Scientist: The target is a bacterial type II toxin-antitoxin system RelE/ParE family toxin: MKLEISDIAKENLKKFNKKDYTKIKEKLIYLCDNYEIIKDSKNITSLVNFSNFYRYRISSDIRAVFQIKDDKITILILKIGHRKDIYK

The starting nanobody, numbered sequentially like the target, is: QLQLVESGGGLVQAGGSLRLSCTASGSYYSAGWFRQGPGKEREFVAYIYLSSGDTYYADSVKGRFTISRDNAKNTLYLQMNSLKSEDTAVYYCAASTSDEPFTADVWGKGTRVTVSS

The predicted pose of the binder on its target:
């Protein structure tokens, strides 16, 4: 899978410290490289029924919202944040 | 129990516009619009998370449809512009009463939209 990061997600990333930023980047690359293996795991859940929007668990407290684009080969990261804030 | 009532459906010509409304009897965390066309499976149209204001659209409607909310009226809207015959469907409002992801656990009865060529 190819990785794209939205402008909103880029702004979200600026708010993380260097340690968390590095972990987030590593986990997003892992998501794209291994999507077919992990798509049914507990770390990926549907965000909205009948949609192509998903939630990815990066750590115990960090989540990303992503979309699989129409080409079915691109993961677009829409936003990144702490668990308590990602759906508020 | 939370109840959702859609309105605003009708017959409209291709290229036209229509606004759907969904009035809720109580609180919810997120809500959106879904549709089912003739001979098709139900599909996602648009969704909003109330606290963050984040919105999501199906690719087929992006740029043409806008989801919005009037908090004072507890009413969700779907503004549909540049309508196509492919948009003909029964449109459902659905909401989540959970702050966890992946719920659309309350559904309205739907409102029919017919787009004529």
């Amino acid at each position: 899978m190819k990785l794209e990061i939205s402008d909103i997600a880029k702004e979200n990333l600026k708010k993380f410290n260097k340690k968390d930023y590095t972990k987030i980047k590593e986990k997003l690359i892992y998501l794209c490289d291994n999507y077919e293996i992990i798509k049914d795991s507990k770390n990926i859940t549907s965000l909205v029924n009948f949609s192509n929007f998903y939630r990815y668990r990066i750590s115990s407290d960090i989540r990303a919202v992503f979309q699989i684009k129409d080409d079915k080969i691109t993961i677009l990261i829409l936003k990144i944040g702490h668990r308590k804030d990602i759906y508020k | 129990q939370l109840q959702l009532v859609e309105s605003g459906g009708g017959l409209v010509q291709a290229g036209g516009s229509l606004r759907l409304s969904c009035t809720a009897s109580g609180s919810y965390y997120s809500a959106g619009w879904f549709r089912q066309g003739p001979g098709k499976e139900r599909e996602f149209v648009a969704y909003i998370y109330l606290s963050s204001g984040d919105t999501y659209y199906a690719d087929s409607v992006k740029g043409r449809f806008t989801i919005s909310r009037d908090n004072a009226k507890n009413t969700l809207y779907l503004q549909m512009n540049s309508l196509k015959s492919e948009d003909t469907a029964v449109y459902y409002c659905a909401a989540s009463t959970s702050d966890e992801p992946f719920t659309a656990d309350v559904w309205g009865k739907g409102t029919r939209v017919t787009v004529s060529s």

Colleague: Structures and outcomes alike come from computer prediction, not from an assay.

Scientist: Do the binder substitutions Tyr49Leu, Ser52Gly and Gly53Ile bring a gain in affinity?

Colleague: No, they reduce predicted affinity. In the starting binder, Tyr49 rests against target Leu47 and hydrogen-bonds to its backbone, while Ser52 makes a backbone-to-backbone hydrogen bond with target Lys88. Leucine lacks tyrosine's hydroxyl, and moving a glycine may change how the loop bends. The variant has no reliable pose, so these are only possible causes.

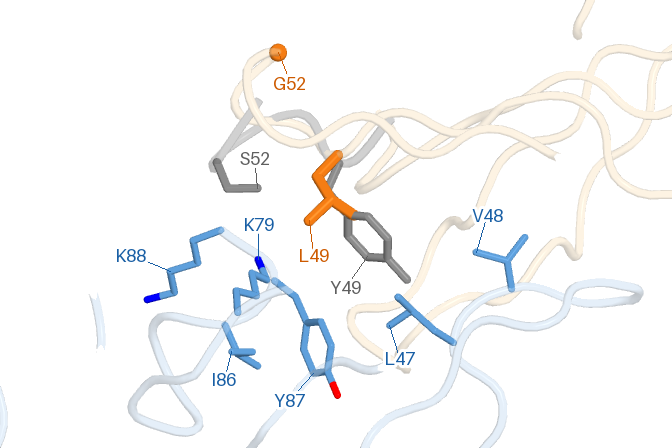
Tyr49Leu and Ser52Gly on the earlier pose near target Leu47 and Lys88, with old side chains gray, new ones orange and target residues blue. Dashes in these pictures mark polar contacts in a single prediction; the discussion ignores those that don't recur across predictions.

Scientist: Does the design with Tyr47Trp and Gly53Asp bind more tightly than the starting one?

Colleague: No, about as tightly, by prediction. Binder Tyr47 touches target Val48, whereas the tryptophan meets target Phe50 in a shifted pose. Binder Phe34 also moves from target Val48 to Asn49, and binder position 53 finds no steady partner either way. The contacts seem to be traded evenly, and neither substitution is kept.

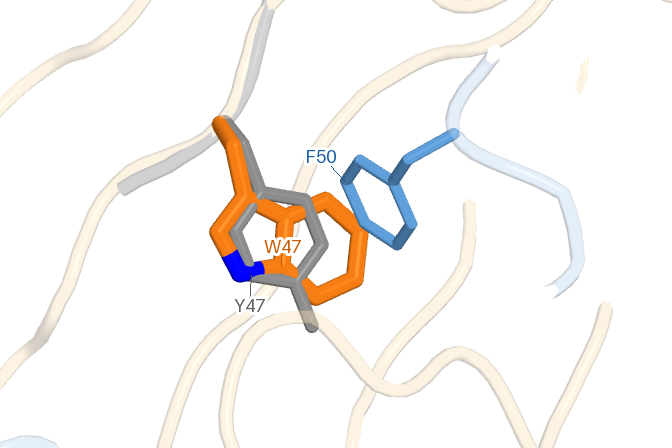
Tyr47Trp beside target Phe50, with the old binder laid onto the new pose.

Scientist: Is Ser51Ala affinity-enhancing, affinity-reducing or neutral?

Colleague: Neutral in the prediction. Both serine and alanine lie against target Lys88, which suggests that the serine hydroxyl contributes little. Binder Phe102 picks up target Leu47, but the starting design remains the current lead.

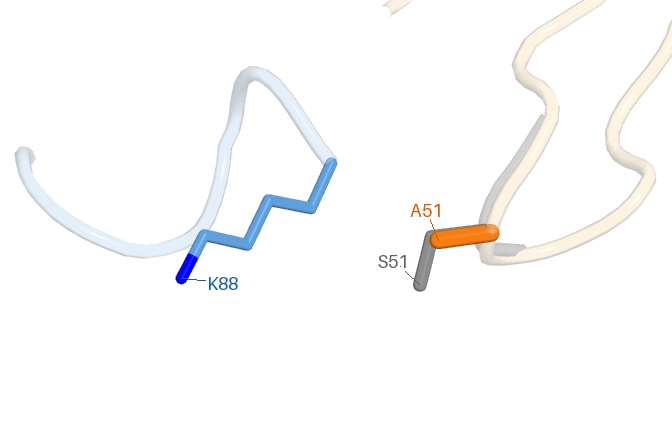
Ser51Ala beside target Lys88, shown in the new pose.

Scientist: Do Tyr49Ser and Ser52Phe improve affinity?

Colleague: No, predicted affinity falls. Serine is probably too short to replace binder Tyr49 against target Leu47, and phenylalanine adds bulk where the binder's backbone bonds to target Lys88. The variant cannot be placed with confidence, and either change could be responsible.

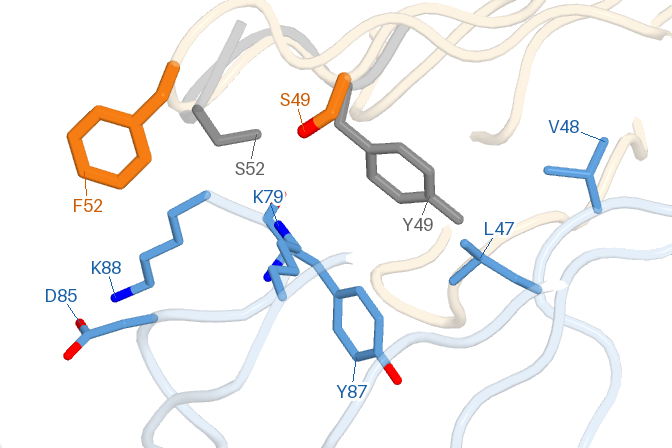
Tyr49Ser and Ser52Phe on the earlier pose, near target Leu47, Tyr87 and Lys88.

Scientist: Does the Pro101Asp design bind more tightly than the current lead?

Colleague: No, it is expected to bind about as tightly, so proline stays. Binder Pro101 touches target Leu47 and Tyr87, while aspartate holds no lasting contact. Its neighbors may compensate: binder Phe102 reaches target Tyr87, and the backbone of binder Ala104 hydrogen-bonds to target Asn49.

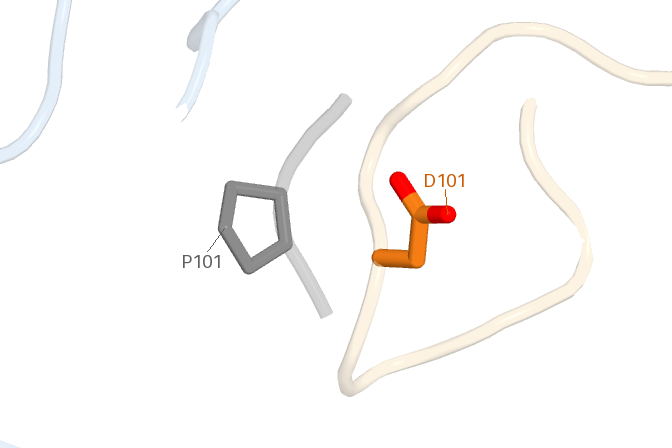
Pro101Asp in the new pose, with no target residue close enough to draw.

Scientist: How would you classify Ser52Tyr?

Colleague: Affinity-reducing, as modelled. Binder Ser52 sits against target Lys88, backbone bonded to backbone, and with tyrosine the pose becomes uncertain. A large ring may not fit such a close approach, which could also apply to the earlier phenylalanine here.

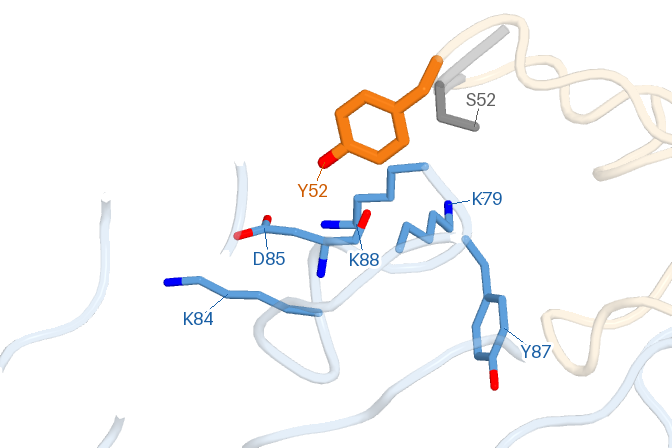
Ser52Tyr on the earlier pose, near target Asp85, Tyr87 and Lys88.

Scientist: Are Tyr49Phe and Asp99Leu a gain-of-affinity pair?

Colleague: Yes, predicted affinity improves, and this becomes the current lead. Without its hydroxyl, binder residue 49 gives up the hydrogen bond to target Leu47, and in a shifted pose its ring lies against target Lys79, Tyr87 and Lys88. A phenyl ring suits an aromatic neighbor and the hydrocarbon stems of lysines. Binder Tyr47 gains target Phe50 and binder Asp54 gains target Ile8, while binder Phe34 and Phe44 leave target Val48. Binder residue 99 only grazes target Tyr87 before and after, but neither substitution is tested alone, so the credit belongs to the pair.

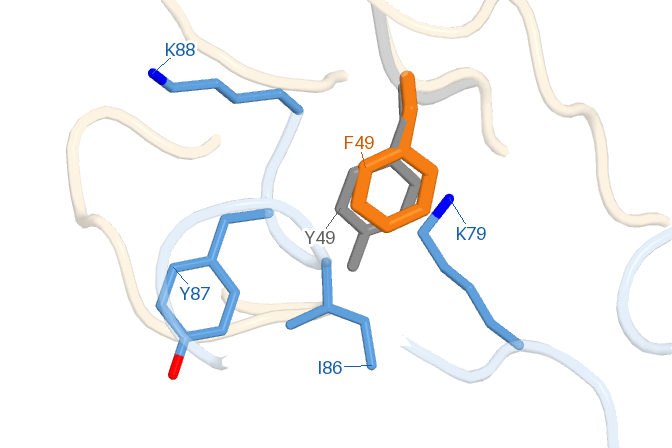
Tyr49Phe in the new pose, with target Lys79, Ile86, Tyr87 and Lys88.

Scientist: With Tyr29Lys, Phe49Lys and Ser51Gly, does the binder hold more tightly than the current lead?

Colleague: No, far less tightly in the prediction, with no dependable pose. Binder Tyr29 has no steady contact to lose, and Ser51 touches target Lys88. Replacing Phe49 puts a positive charge where a ring lies between target Lys79 and Lys88. Repulsion is a plausible cause, though the three changes cannot be separated.

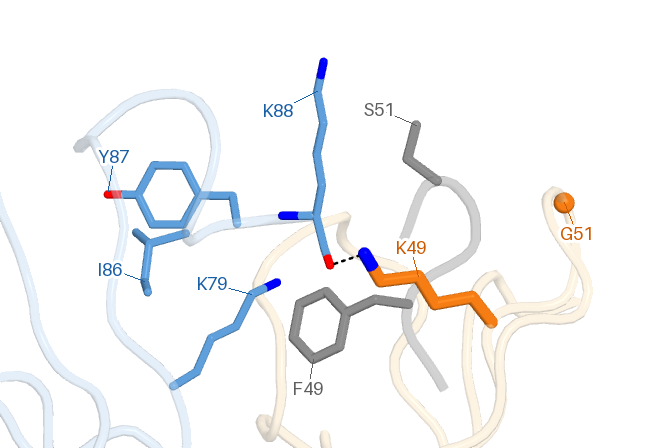
Phe49Lys and Ser51Gly near target Lys79, Tyr87 and Lys88.

Scientist: Is Tyr56Ser enhancing, reducing or neutral?

Colleague: Strongly affinity-reducing, by prediction. Binder Tyr56 nestles against target Ile8 and Leu78 and hydrogen-bonds to the Leu78 backbone. The serine variant finds no convincing placement. It keeps a hydroxyl, but presumably can neither reach that backbone nor cover those hydrophobic side chains.

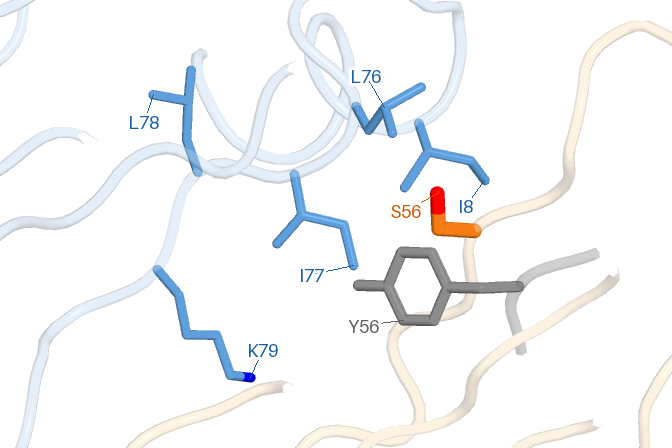
Tyr56Ser near target Ile8, Leu78 and Lys79.

Scientist: Is there an affinity gain from Asp54Glu with Phe102Tyr?

Colleague: No, computed affinity drops. Binder Asp54 touches target Ile8 and forms a salt bridge with target Lys79. Binder Phe102 occupies a hydrophobic patch of target Leu47, Phe50, Phe53 and Val65. Both changes look conservative, yet the pose becomes unreliable. The longer acid may misalign the bridge, or the added hydroxyl may be costly to bury.

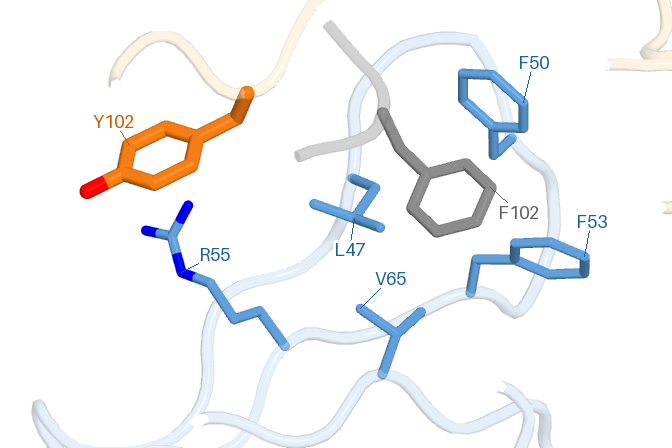
Phe102Tyr on the earlier pose, among target Leu47, Phe50, Phe53 and Val65.

Scientist: Does the Phe102Leu design bind more tightly than the current lead?

Colleague: Yes, more tightly as predicted, and it is carried forward. Leucine keeps target Phe50 and adds Tyr87, but leaves Leu47, Phe53 and Val65. Binder Glu100 gains a salt bridge with target Arg83 and contact with target Tyr87, and the backbone of binder Ala104 bonds to target Asn49. The smaller hydrophobic side chain may let the surrounding loop settle differently.

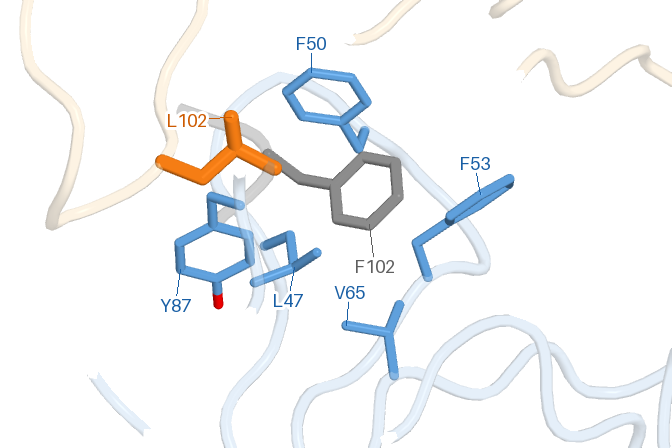
Phe102Leu with target Leu47, Phe50, Phe53, Val65 and Tyr87.

Scientist: Which class does Ser51Ile fall into?

Colleague: Affinity-reducing, by a large predicted margin. Serine contacts target Lys88, while isoleucine leaves the binder without a trustworthy pose. Since alanine is tolerated in the starting design, the likely trouble is a branched side chain too big for the space.

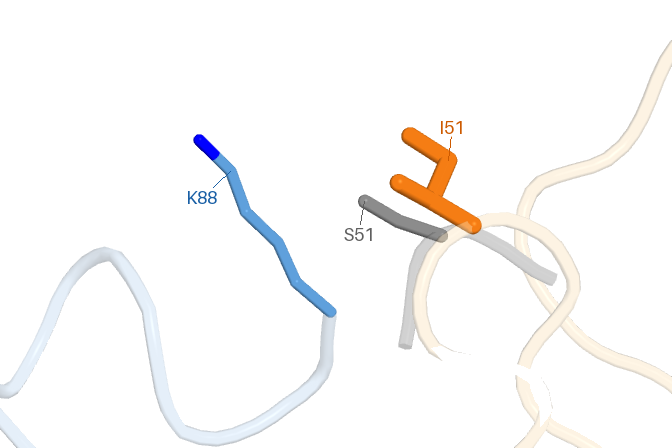
Ser51Ile on the earlier pose, beside target Lys88.

Scientist: Is Tyr56Gln a gain-of-affinity substitution?

Colleague: No, it sharply reduces predicted affinity. In the current lead, Tyr56 touches target Ile8, Leu78 and Lys79 and bonds to the Leu78 backbone. Glutamine can donate a hydrogen bond and reaches farther than serine, yet its pose is also unresolved. Together, the two results suggest that the ring's broad surface matters.

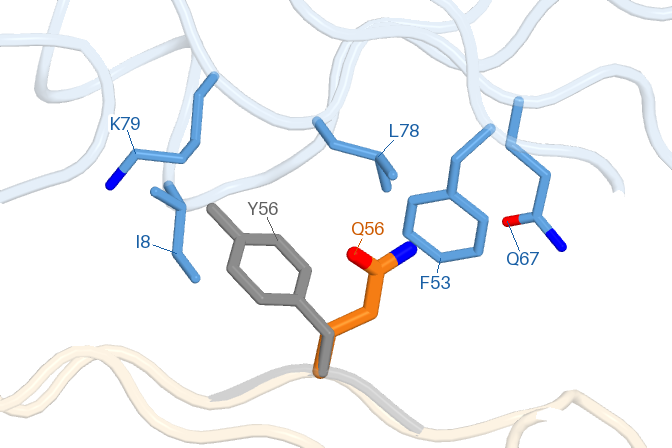
Tyr56Gln on the earlier pose, near target Ile8, Leu78 and Lys79.

Scientist: Does Thr55Ile make the binder hold more tightly?

Colleague: Yes, modelled binding is tighter, and Ile55 joins the current lead. Threonine and isoleucine both merely brush target Ile8, so the contacts do not explain the gain.

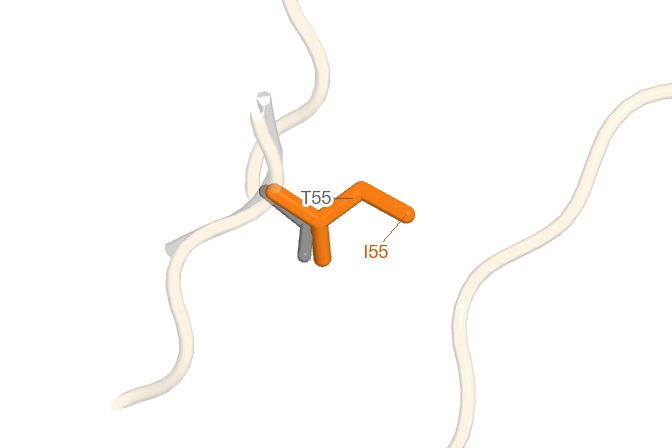
Thr55Ile, with no target residue close enough to draw.

Scientist: How would you classify Pro101Ala, Leu102Phe and Ala104Val together?

Colleague: Strongly affinity-enhancing in the prediction, and all three are kept. Where Pro101 only skims target Tyr87, Ala101 rests on target Ile86. The restored Phe102 again covers target Leu47, Phe50, Phe53 and Val65. Val104 stays against target Phe50 but loses alanine's backbone bond to target Asn49. Elsewhere, binder Tyr29, Phe34 and Phe44 gain target Tyr87, Asn49 and Phe50, respectively.

Removing the rigid proline may let the loop seat the larger ring better, although no substitution is isolated here. The reversal at binder position 102 suggests that its preferred side chain depends on its neighbors.

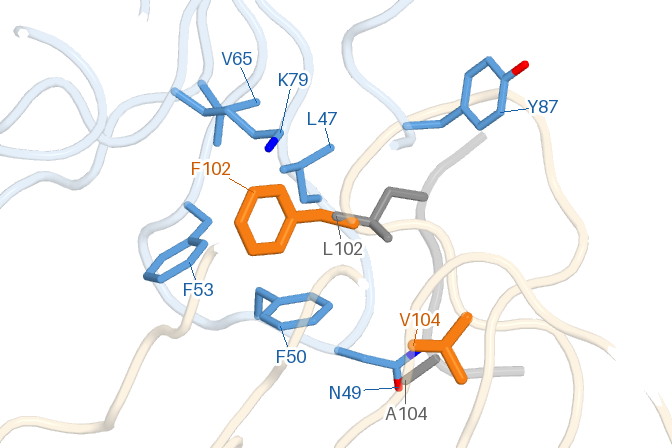
Leu102Phe and Ala104Val near target Leu47, Asn49, Phe50, Phe53 and Val65.

Scientist: Do Ser51Arg, Leu99Asp and Val104Ala raise affinity?

Colleague: No, they greatly lower predicted affinity. Arg51 still touches target Lys88, but now brings two positive charges together. Leu99 lies on target Tyr87 in the current lead, whereas aspartate meets target Lys88. Ala104 recovers the bond to target Asn49 and gives up target Phe50. Binder Glu100 also loses its salt bridge with target Arg55. Repulsion and lost hydrophobic contact may both contribute.

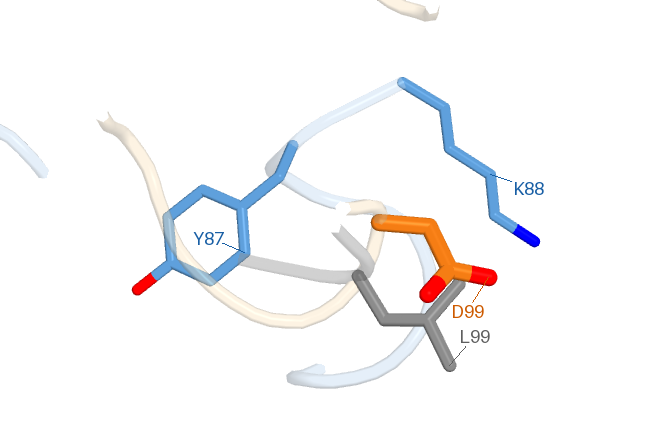
Leu99Asp with target Tyr87 and Lys88.

Scientist: Does the design with Tyr29Leu, Ser98Glu and Phe102Leu bind more tightly than the current lead?

Colleague: No, it is predicted to bind far less tightly, and its placement is uncertain. It removes the Tyr29 ring from target Tyr87 and the Phe102 ring from the target's hydrophobic patch, and adds a charge at binder position 98, which hardly reaches Tyr87. Phe102Leu helps in an earlier background, so the loss may come from its companions or from the altered loop around it.

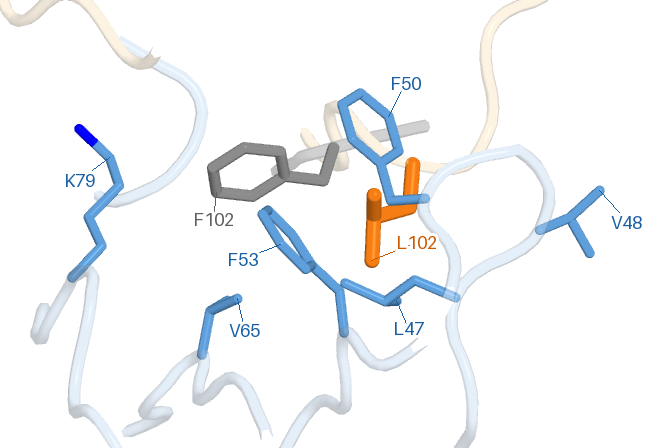
Phe102Leu on the earlier pose, among target Leu47, Phe50, Phe53 and Val65.

Scientist: Is Ala101Glu affinity-enhancing, affinity-reducing or neutral?

Colleague: Heavily affinity-reducing, as computed. Alanine sits on target Ile86, while glutamate lies along target Lys79 and Lys84. The charges look complementary, but no salt bridge to either appears. Meanwhile binder Phe49 loses target Lys79 and Tyr87, and binder Tyr29 also loses Tyr87. The long acid seems to disrupt nearby packing, although the shorter aspartate is tolerated here in the starting design.

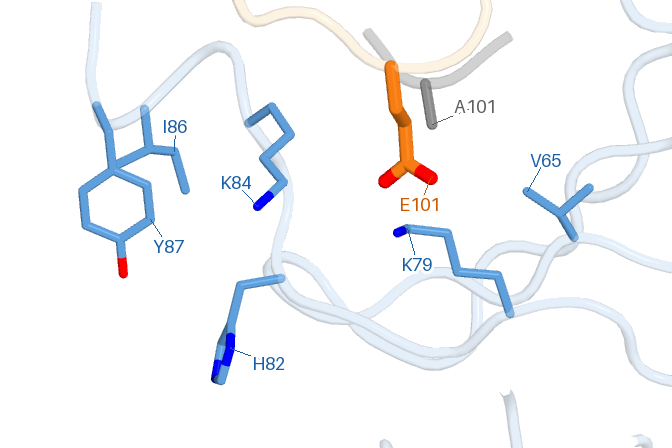
Ala101Glu near target Lys79, Lys84, Ile86 and Tyr87.

Scientist: Which design comes out best overall?

Colleague: The one carrying Tyr49Phe, Thr55Ile, Asp99Leu, Pro101Ala and Ala104Val, with Phe102 restored. It is predicted to bind far better than the start, through a confidently modelled interface. Its sequence is: QLQLVESGGGLVQAGGSLRLSCTASGSYYSAGWFRQGPGKEREFVAYIFLSSGDIYYADSVKGRFTISRDNAKNTLYLQMNSLKSEDTAVYYCAASTSLEAFTVDVWGKGTRVTVSS

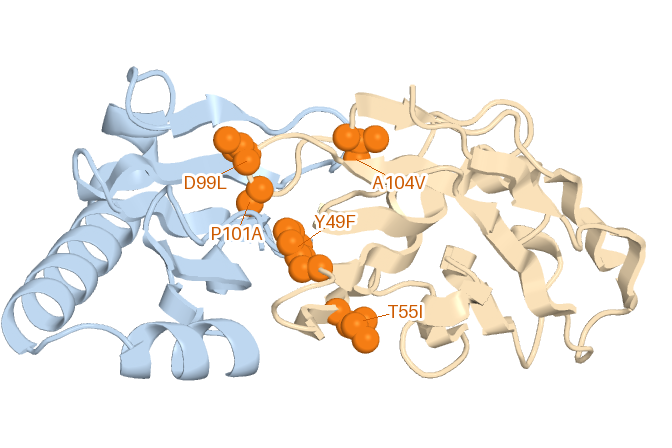
The final complex, with the target pale blue, the binder pale orange and side chains that differ from the start as orange spheres.

Scientist: What does this target want from a binder?

Colleague: The predictions favor hydrophobic cover on three target surfaces. At target Ile8 and Leu78, they favor binder Tyr56, which supplies both a ring and a hydrogen bond. At target Leu47, Phe50, Phe53 and Val65, they favor a nonpolar binder residue 102, with phenylalanine flanked by Ala101 and Val104 in the best design. At target Lys79, Tyr87 and Lys88, they favor binder Phe49, with Tyr29 and Leu99 also meeting Tyr87, though that evidence comes from combined substitutions.

Around these, they favor small binder residues at 51 and 52 beside target Lys88, and the best design keeps salt bridges from binder Asp54 to target Lys79 and from binder Glu100 to target Arg55. On the binder, they disfavor bulk at 51 or 52, a smaller polar residue at 56 and glutamate at 101. Designs that put a positive charge at 49 or 51, facing the target's lysines, are also predicted to bind much more weakly.